Researcher: The target is a KANL3/Tex30 alpha/beta hydrolase-like domain-containing protein from Candidatus Woesebacteria.

Target sequence, possibly a single domain: MNLILLGGNGVDNKDWIEEIELILKPYFKSTQIQYYDHWKSGTELINLNKEVDKLIKNINLKAKYIIFAKSVGSLVATKAIFDEKILPIKCFFVGVPVHWAYKHNFDINKWFKNLKVPLTIIQHTNDPITSAKELKIFLKAEGVINYNLVEWPGNDHFYKELDRIKTFVINTAK

Starting nanobody, numbered sequentially along the chain: QVQLVESGGGLVQAEGSLRLSCLVSGDVPDVFSEGWYRQAPGKQREFVARILFSGRLKYADSVRGRFTISKDNSKKTLYLQMGSLQPEDTAVYYCRLAAYLPYWGQGTQVTVSS

Here is the predicted structure of the unmutated complex.
């Protein structure tokens, strides 16, 4: 099983996704991080369309793959699925950023509305960007039914529980 | 309010050493990383070193082996020990906390003469 890793918007998410890759690498045939262009250029905001185009060029679409995505990475994944450019076996999302997407005029409602790919989502109860309760309401409103929302206690958007995330991904990727 | 105050900058000859300090005060939130960045005249701000929440240390390739990042939680101070300084290390050095929104210090000038 190949694992595609998509980090969040800020350059600090480069470190986060690299720590995740380090601990997950032994359990997958291959792991691959998409390094966003804005992390290198120093601009503050992802170019979502360009990152979707880059993702398609860089993954082996003929192989079976899972997407693991933090925050904004979930927008890259869902837009690519919505555009019918990728079809992962399943997705793991951590900290889906509904209100951040609204603030930056990303059409997250549209991209989730027809999403049938199996989802597992880890969300902190009081994530300051989108609480677990707000996310459940969002998923219901957009008609997403093939999901498992896993709520963990927490009031941050960092998701420092690396070992817990590792164990959960390994056990549910079988 | 969170405040970051850098100190320890100055003028030093090539091959010299400096120790930068960043005093962190106020209601410090949980952070993803703590680190140092620098900006030379006419260039973009660039990463130097950071301590991740996991405890792992990261360094820019240009400073690896010459600079050491550390922290003292009891003093709420982040350090950058800079050795084997070269003129190319001349920059304003900034302390940064990667919280939900990043916090930056005011910067401290480091000037390395040949």
């Amino acid at each position: 099983m190949n694992l595609i890793l998509l980090g969040g918007n800020g350059v600090d998410n480069k470190d986060w996704i690299e720590e995740i890759e380090l601990i997950l690498k032994p359990y997958f045939k291959s792991t691959q991080i998409q390094y966003y262009d804005h992390w290198k250029s120093g601009t503050e905001l992802i170019n979502l369309n360009k990152e979707v185009d880059k993702l398609i060029k860089n993954i082996n679409l003929k192989a079976k793959y899972i997407i693991f995505a933090k925050s904004v990475g979930s927008l890259v994944a869902t837009k690519a699925i919505f555009d019918e450019k990728i079809l992962p076996i399943k997705c793991f999302f951590v900290g889906v950023p509904v209100h951040w997407a609204y603030k930056h005029n990303f059409d997250i409602n549209k991209w989730f509305k027809n999403l049938k790919v199996p989802l597992t989502i880890i969300q902190h109860t009081n994530d300051p960007i989108t609480s677990a309760k707000e996310l459940k309401i969002f998923l219901k409103a957009e008609g997403v039914i093939n999901y498992n929302l896993v709520e963990w206690p927490g009031n941050d958007h960092f998701y420092k529980e690396l070992d817990r995330i590792k164990t959960f991904v390994i056990n549910t990727a079988k | 309010q969170v405040q970051l105050v850098e100190s320890g900058g100055g003028l030093v000859q090539a091959e010299g050493s400096l120790r930068l300090s960043c005093l962190v005060s106020g209601d410090v939130p949980d952070v993803f990383s703590e680190g140092w960045y620098r900006q030379a005249p006419g260039k973009q701000r660039e990463f130097v070193a950071r301590i991740l929440f996991s405890g792992r240390l990261k360094y820019a390739d240009s400073v690896r082996g010459r600079f050491t990042i550390s922290k003292d939680n009891s003093k709420k101070t982040l350090y950058l020990q800079m050795g084997s300084l070269q003129p190319e290390d001349t920059a304003v050095y900034y302390c940064r906390l990667a919280a939900y929104l990043p916090y930056w210090g005011q910067g401290t000038q480091v000037t390395v003469s040949s």

Modeller: All structures and binding changes here are computational predictions, not observations.

Researcher: What does F32Y+R50Y+A99F do to the nanobody?

Modeller: Predicted binding is much weaker, with no reliable placement on the target. In the starting design, F32 in CDR1 rests against target D12, D15, W16 and F158, R50 in CDR2 forms a salt bridge with target D15, and A99 in CDR3 grazes target F158. Lost charge pairing or added bulk could be responsible. The start remains the working design.

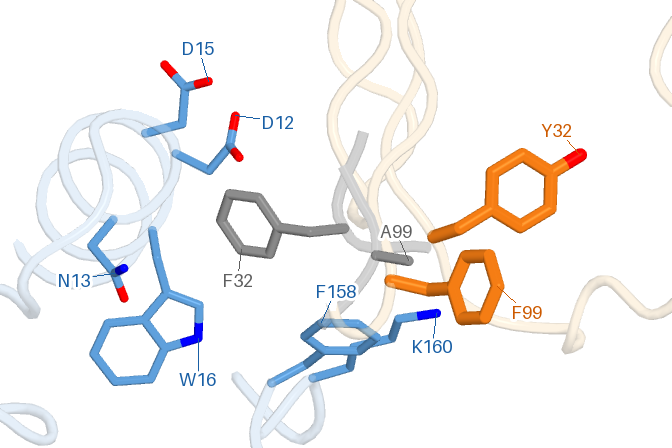
F32Y and A99F overlaid on the earlier pose near target D15, W16 and F158, with old side chains gray, new ones orange and target residues blue. In every panel, a dashed line is a polar contact in that particular model; the description keeps to bonds found in a majority of the models.

Researcher: And R50I+L52Q+A98P?

Modeller: This is a far poorer predicted binder, and its position is uncertain. Isoleucine cannot replace R50's salt bridge. Glutamine makes CDR2 position 52 polar where leucine lies against target D15 and E19, and proline constrains CDR3 where A98 meets target D12. Any of these might contribute.

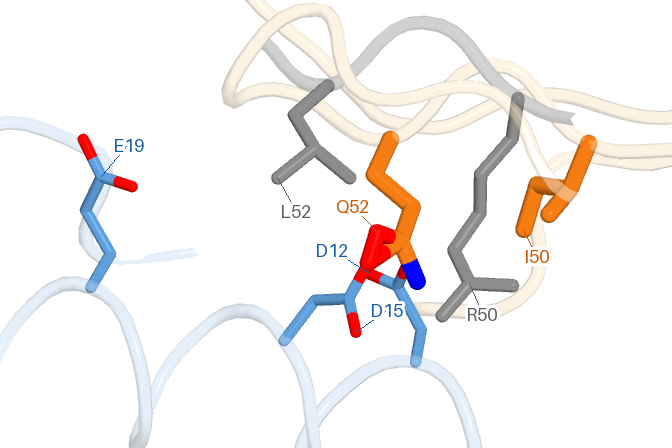
L52Q and R50I with target D12, D15 and E19.

Researcher: How does D30R+R50A fare?

Modeller: The modelled interface deteriorates sharply, leaving no dependable pose. D30 in CDR1 touches target F158 and sits near the like-charged target D156, so arginine might seem suitable. Any benefit could be masked by alanine removing the bridge to target D15.

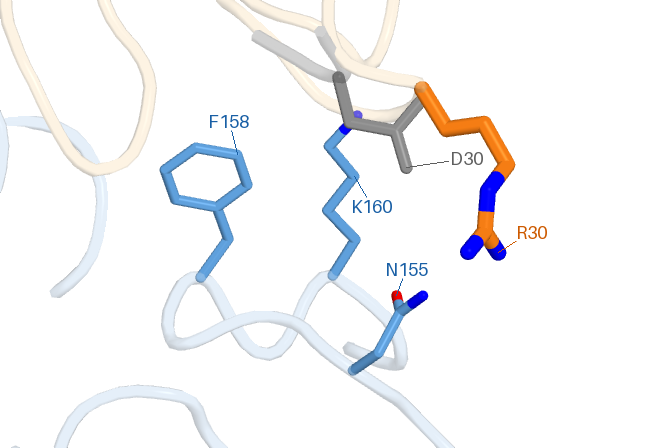
D30R overlaid on the earlier pose, with target N155, F158 and K160.

Researcher: What about S33E+S54G?

Modeller: The predicted effect is strongly negative, and the docking is unresolved. S33 in CDR1 has no consistent target contact, but glutamate brings negative charge toward an acidic surface. Glycine removes the CDR2 hydroxyl that hydrogen-bonds to target E19. Both are plausible costs.

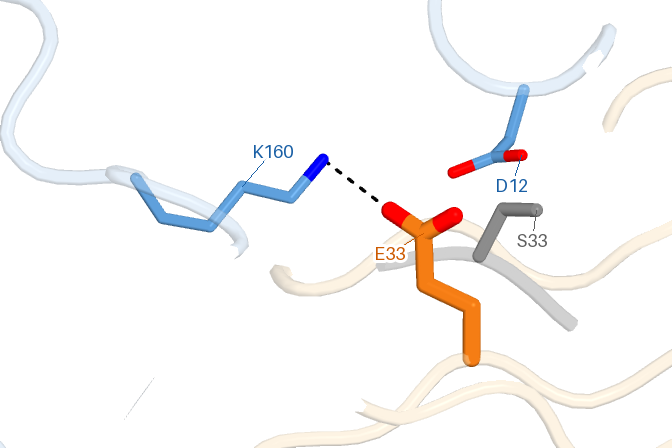
S33E with target D12 and K160.

Researcher: What happens with D30H+S33N+L52Y?

Modeller: It is predicted to bind far more weakly, without a settled orientation. Histidine removes the negative charge near target D156, but all three side chains grow. Tyrosine may be too large for leucine's place against target D15 and E19, though that is only an inference.

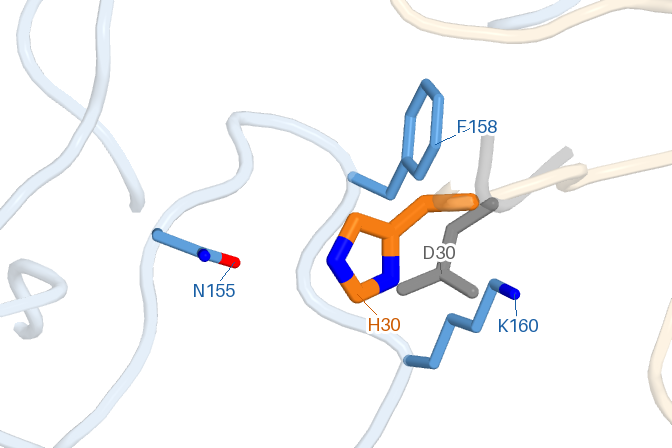
D30H overlaid on the earlier pose, with target N155, F158 and K160.

Researcher: And R56L+K58E+A98L?

Modeller: Predicted binding falls steeply, and no trustworthy complex emerges. In CDR2, R56 pairs with target E19 and touches L22, while K58 pairs with target E18. The variant removes one positive charge and reverses the other, probably turning attraction to this acidic helix into repulsion. It also adds bulk beside target D12.

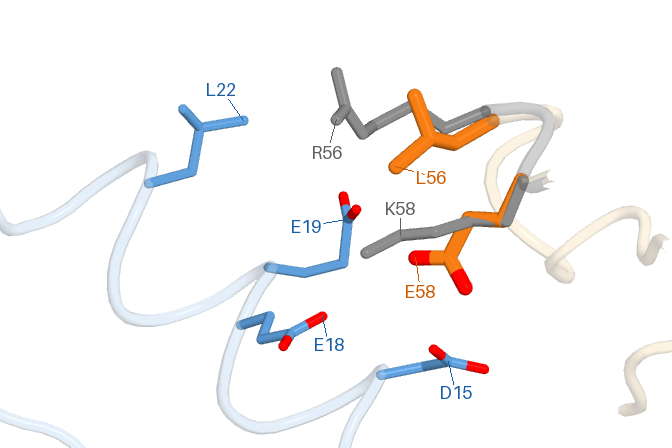
R56L and K58E overlaid on the earlier pose, with target D15, E18, E19 and L22.

Researcher: What does F32R+S54T give?

Modeller: Predicted binding is much stronger, and this becomes the working design. R32 keeps only target F158 among phenylalanine's partners. T54 preserves the hydrogen bond to target E19 and now also nestles against it, as its extra methyl might allow. Binder F53 gains contact with target F158, while binder V31 loses its backbone hydrogen bond to target K160 and R56 leaves target L22.

Arginine may suit the acidic surroundings, although it forms no salt bridge here. The contacts do not fully explain so large a gain, and neither substitution can be credited alone.

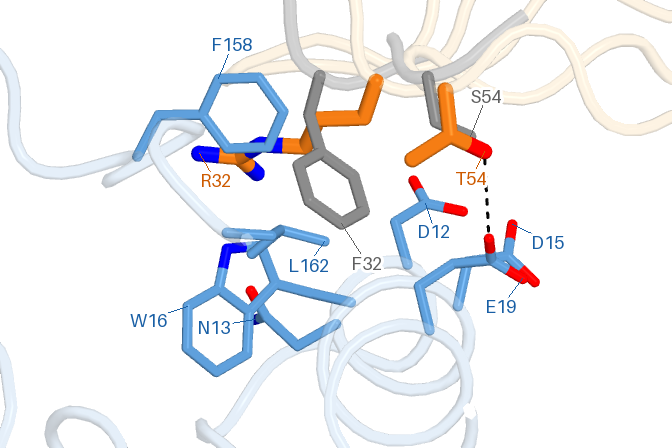
F32R and S54T with target residues including D12, D15, W16, E19 and F158.

Researcher: From there, what about R50Y+A98H?

Modeller: This is a poorer predicted binder, though it keeps a defined pose. Y50 lies against target D15 and hydrogen-bonds to it, replacing the salt bridge. H98 only skims target D12, which alanine met closely. Binder R96 in CDR3 loses its salt bridge to that aspartate as R32 gains one, and binder D30 leaves target F158. The exchanges apparently fail to compensate, so the working design stands.

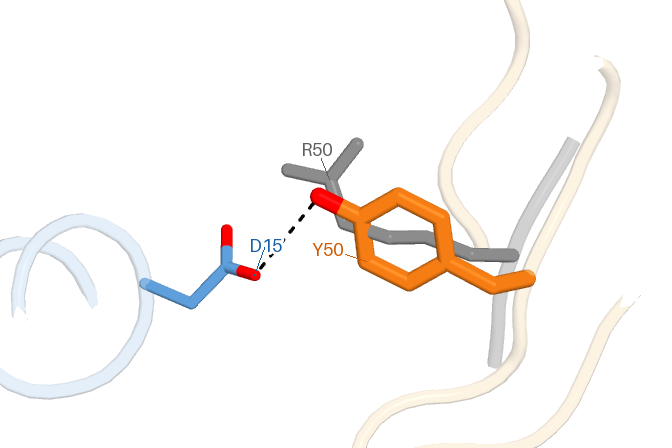
R50Y with target D15.

Researcher: How about F53V+R56T?

Modeller: The modelled interface deteriorates greatly, with no clear binding position. F53 in CDR2 sits among target W16, F158, K160 and L162, a largely hydrophobic patch that valine probably underfills. Threonine also gives up R56's salt bridge to target E19.

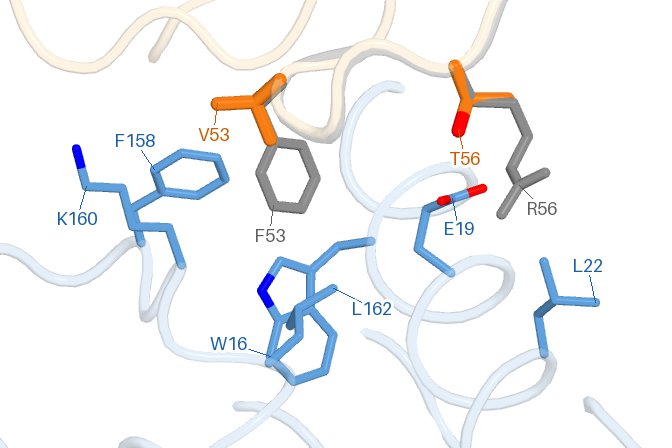
F53V and R56T overlaid on the earlier pose, with target W16, E19, F158 and L162.

Researcher: And S33N+L52F+F53W?

Modeller: The predicted effect is heavily negative, and the placement is doubtful. S33 now brushes target D15, L52 lies against target D15 and E19, and F53 occupies the hydrophobic patch. Enlarging all three may crowd the interface, even though tryptophan remains aromatic.

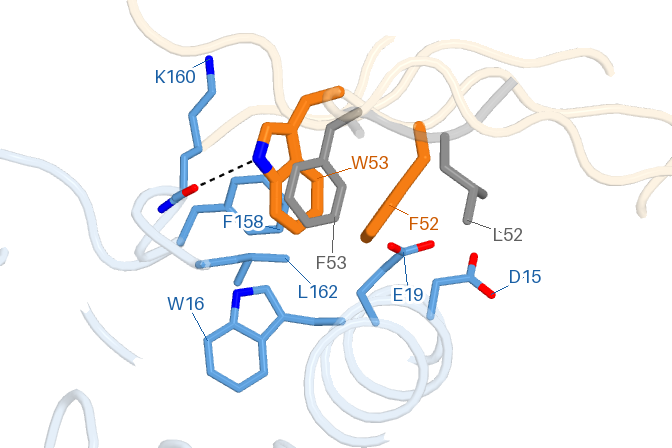
F53W and L52F with target D15, W16, E19, F158 and L162.

Researcher: What comes of R32P+F53D+R56Y?

Modeller: Much weaker binding is predicted, with no credible pose. Proline replaces the arginine touching target F158 and restricts the CDR1 backbone. Aspartate puts a charge where F53 meets hydrophobic side chains, and tyrosine cannot form a salt bridge with target E19. Their separate costs are unknown.

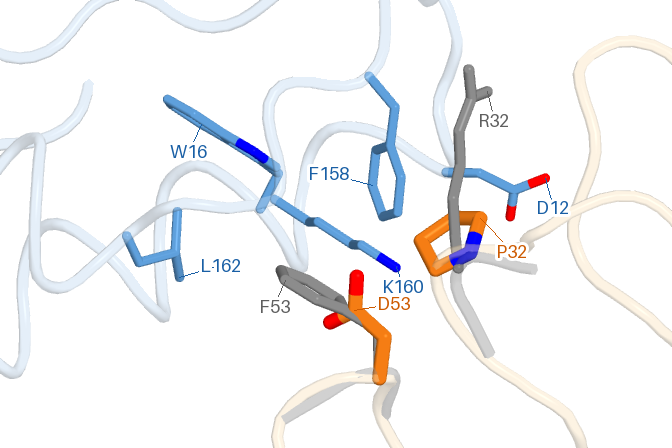
F53D and R32P overlaid on the earlier pose, with target D12, W16, F158 and L162.

Researcher: What about R32H+S33R?

Modeller: It is a much poorer predicted binder, and its orientation is unresolved. This effectively moves the arginine one position along, from beside target F158 to beside target D15. The charge looks suitable, but serine's position may lack room, or histidine may be a poor replacement for R32.

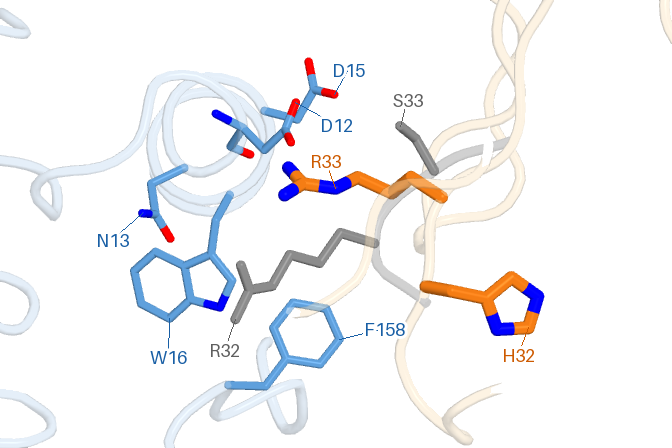
S33R and R32H overlaid on the earlier pose, with target D12, N13, D15 and F158.

Researcher: How does R50Y+L52D do?

Modeller: Predicted binding is far weaker, and the complex is poorly defined. Besides removing R50's salt bridge, it puts aspartate where leucine meets target D15 and E19. Y50 was compatible with a defined pose alongside H98, so repulsion from D52 is a reasonable suspect.

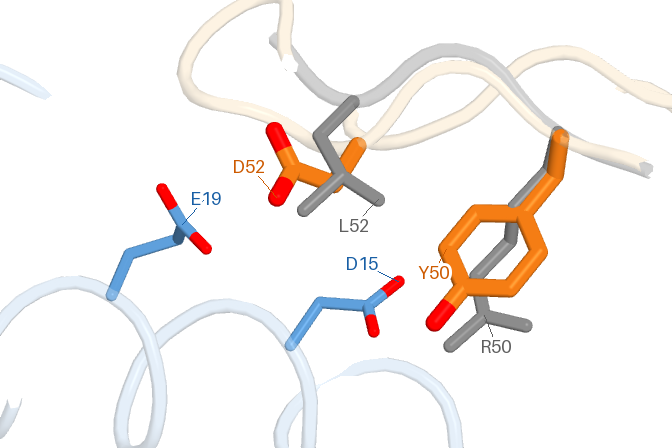
R50Y and L52D overlaid on the earlier pose, with target D15 and E19.

Researcher: And F53M+R96Y?

Modeller: The modelled interface deteriorates severely, and the nanobody cannot be placed with confidence. Methionine is hydrophobic but lacks F53's flat ring against target W16 and F158. Tyrosine removes R96's charge pairing with target D12. Either loss could matter.

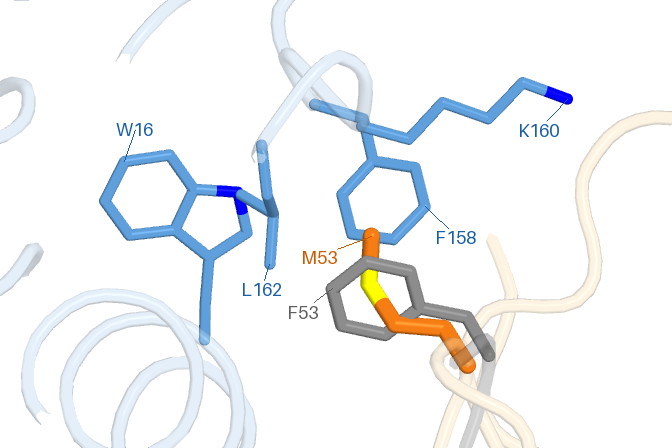
F53M overlaid on the earlier pose, with target W16, F158, K160 and L162.

Researcher: What is the effect of S33R+R50K+F53L?

Modeller: The variant is predicted to bind much more weakly, with no firm docking position. Lysine keeps R50's charge but has less reach toward target D15, and leucine offers the hydrophobic patch less surface than F53. These fairly conservative changes accompany a bulky R33, so neither is ruled out individually.

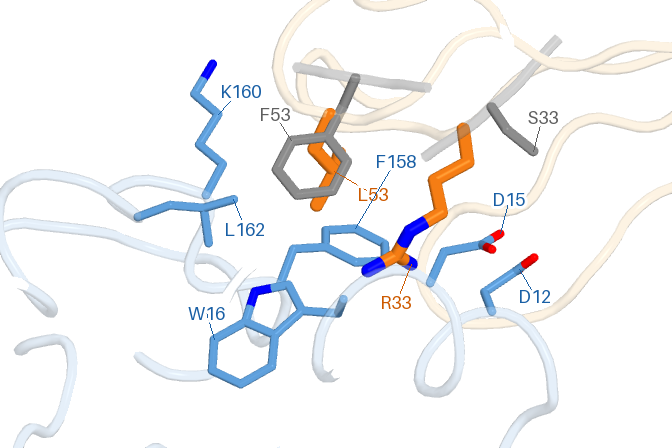
F53L and S33R with target D12, D15, W16, F158 and L162.

Researcher: What about D30N+S33L+L52R?

Modeller: The predicted effect is very negative, and the pose is unreliable. Asparagine neutralizes D30, which now touches target D156 as well as F158. Leucine enlarges position 33 beside target D15, and arginine may be too long for position 52 despite its acidic neighbours.

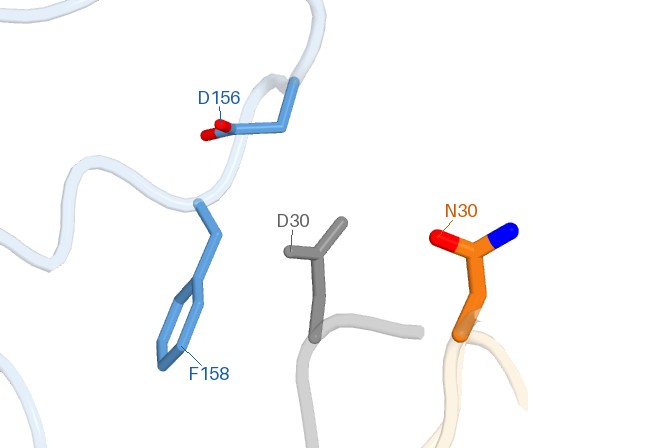
D30N overlaid on the earlier pose, with target D156 and F158.

Researcher: And D30N+L52I+Y100E?

Modeller: Predicted binding is stronger, making this the working design. N30 retains contact with target D156 and F158 without the like charge, a plausible source of the gain. I52 keeps leucine's size and its contacts with target D15 and E19. Y100 in CDR3 touched target I129 at the start, but by now neither it nor E100 has a lasting partner.

No substitution is isolated here, but the shared D30N suggests that the previous variant suffered from S33L, L52R or both.

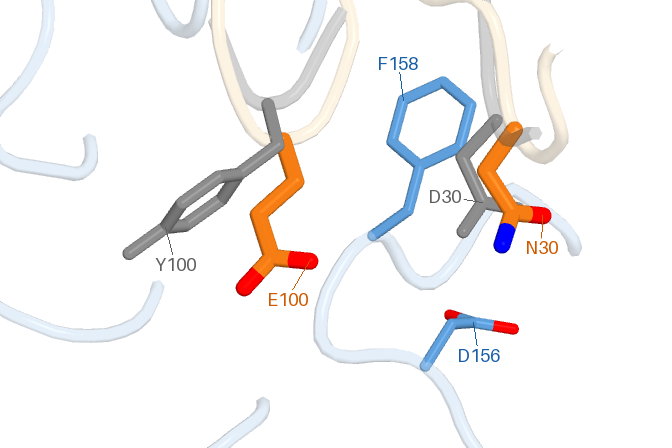
D30N and Y100E with target D156 and F158.

Researcher: What does E34I+L101R+P102A do?

Modeller: The modelled interface improves, and these substitutions are carried forward. Position 34 in CDR1 and positions 101 and 102 in CDR3 make no consistent target contact before or after. However, binder R32 gains contact with target D12 and a hydrogen bond to target N13. Altered loop shape or a more positive net charge may help, but direct contacts at the substituted positions do not explain the gain.

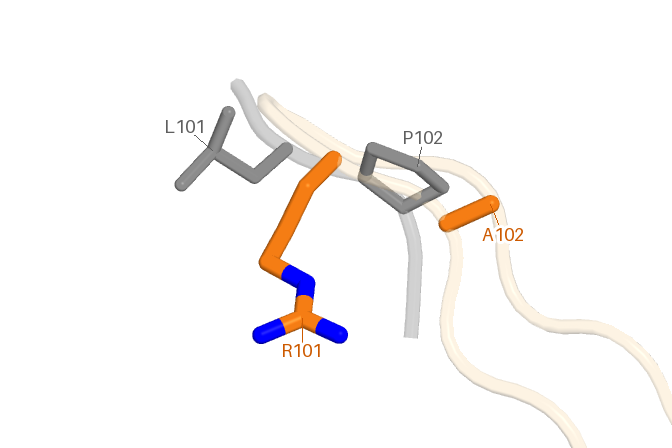
P102A and L101R, with no target residue close enough to be drawn.

Researcher: Which design is best overall?

Modeller: That last variant, which carries D30N+F32R+E34I+L52I+S54T+Y100E+L101R+P102A. It is a far better predicted binder than the start, with a confidently modelled interface.

Final sequence: QVQLVESGGGLVQAEGSLRLSCLVSGDVPNVRSIGWYRQAPGKQREFVARIIFTGRLKYADSVRGRFTISKDNSKKTLYLQMGSLQPEDTAVYYCRLAAERAYWGQGTQVTVSS

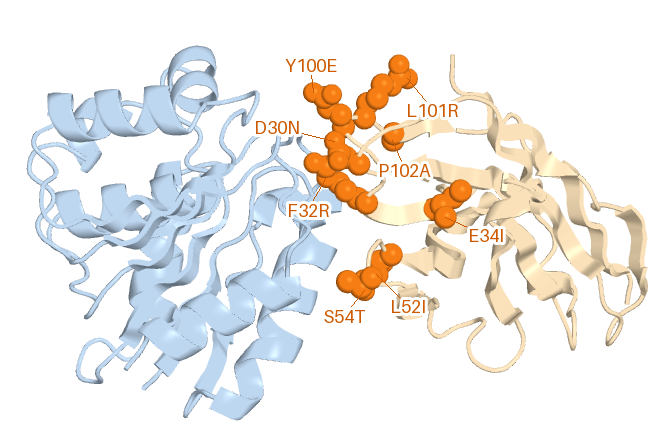
The whole final complex, with the target pale blue, the binder pale orange and side chains that differ from the start as orange spheres.

Researcher: What does this target want from a binder?

Modeller: The predictions favor positive side chains facing its acidic helix. Binder R96 pairs with target D12, R50 with D15, K58 with D15 and E18, and R56 with E19. Beside them, they favor phenylalanine at binder position 53, against target W16, F158 and L162.

Around that core, they favor leucine or isoleucine at binder position 52, a small hydroxyl side chain at 54 for target E19, and alanine at 98 against target D12. In CDR1, the best design has neutral N30 against target F158 and R32 reaching target D12, N13 and F158.

They argue against removing the positive charges, placing acids against the acidic helix, replacing binder F53, or enlarging positions 33, 52 and 98. Because every variant combines substitutions, these preferences are inferred from patterns and are not established for any single residue.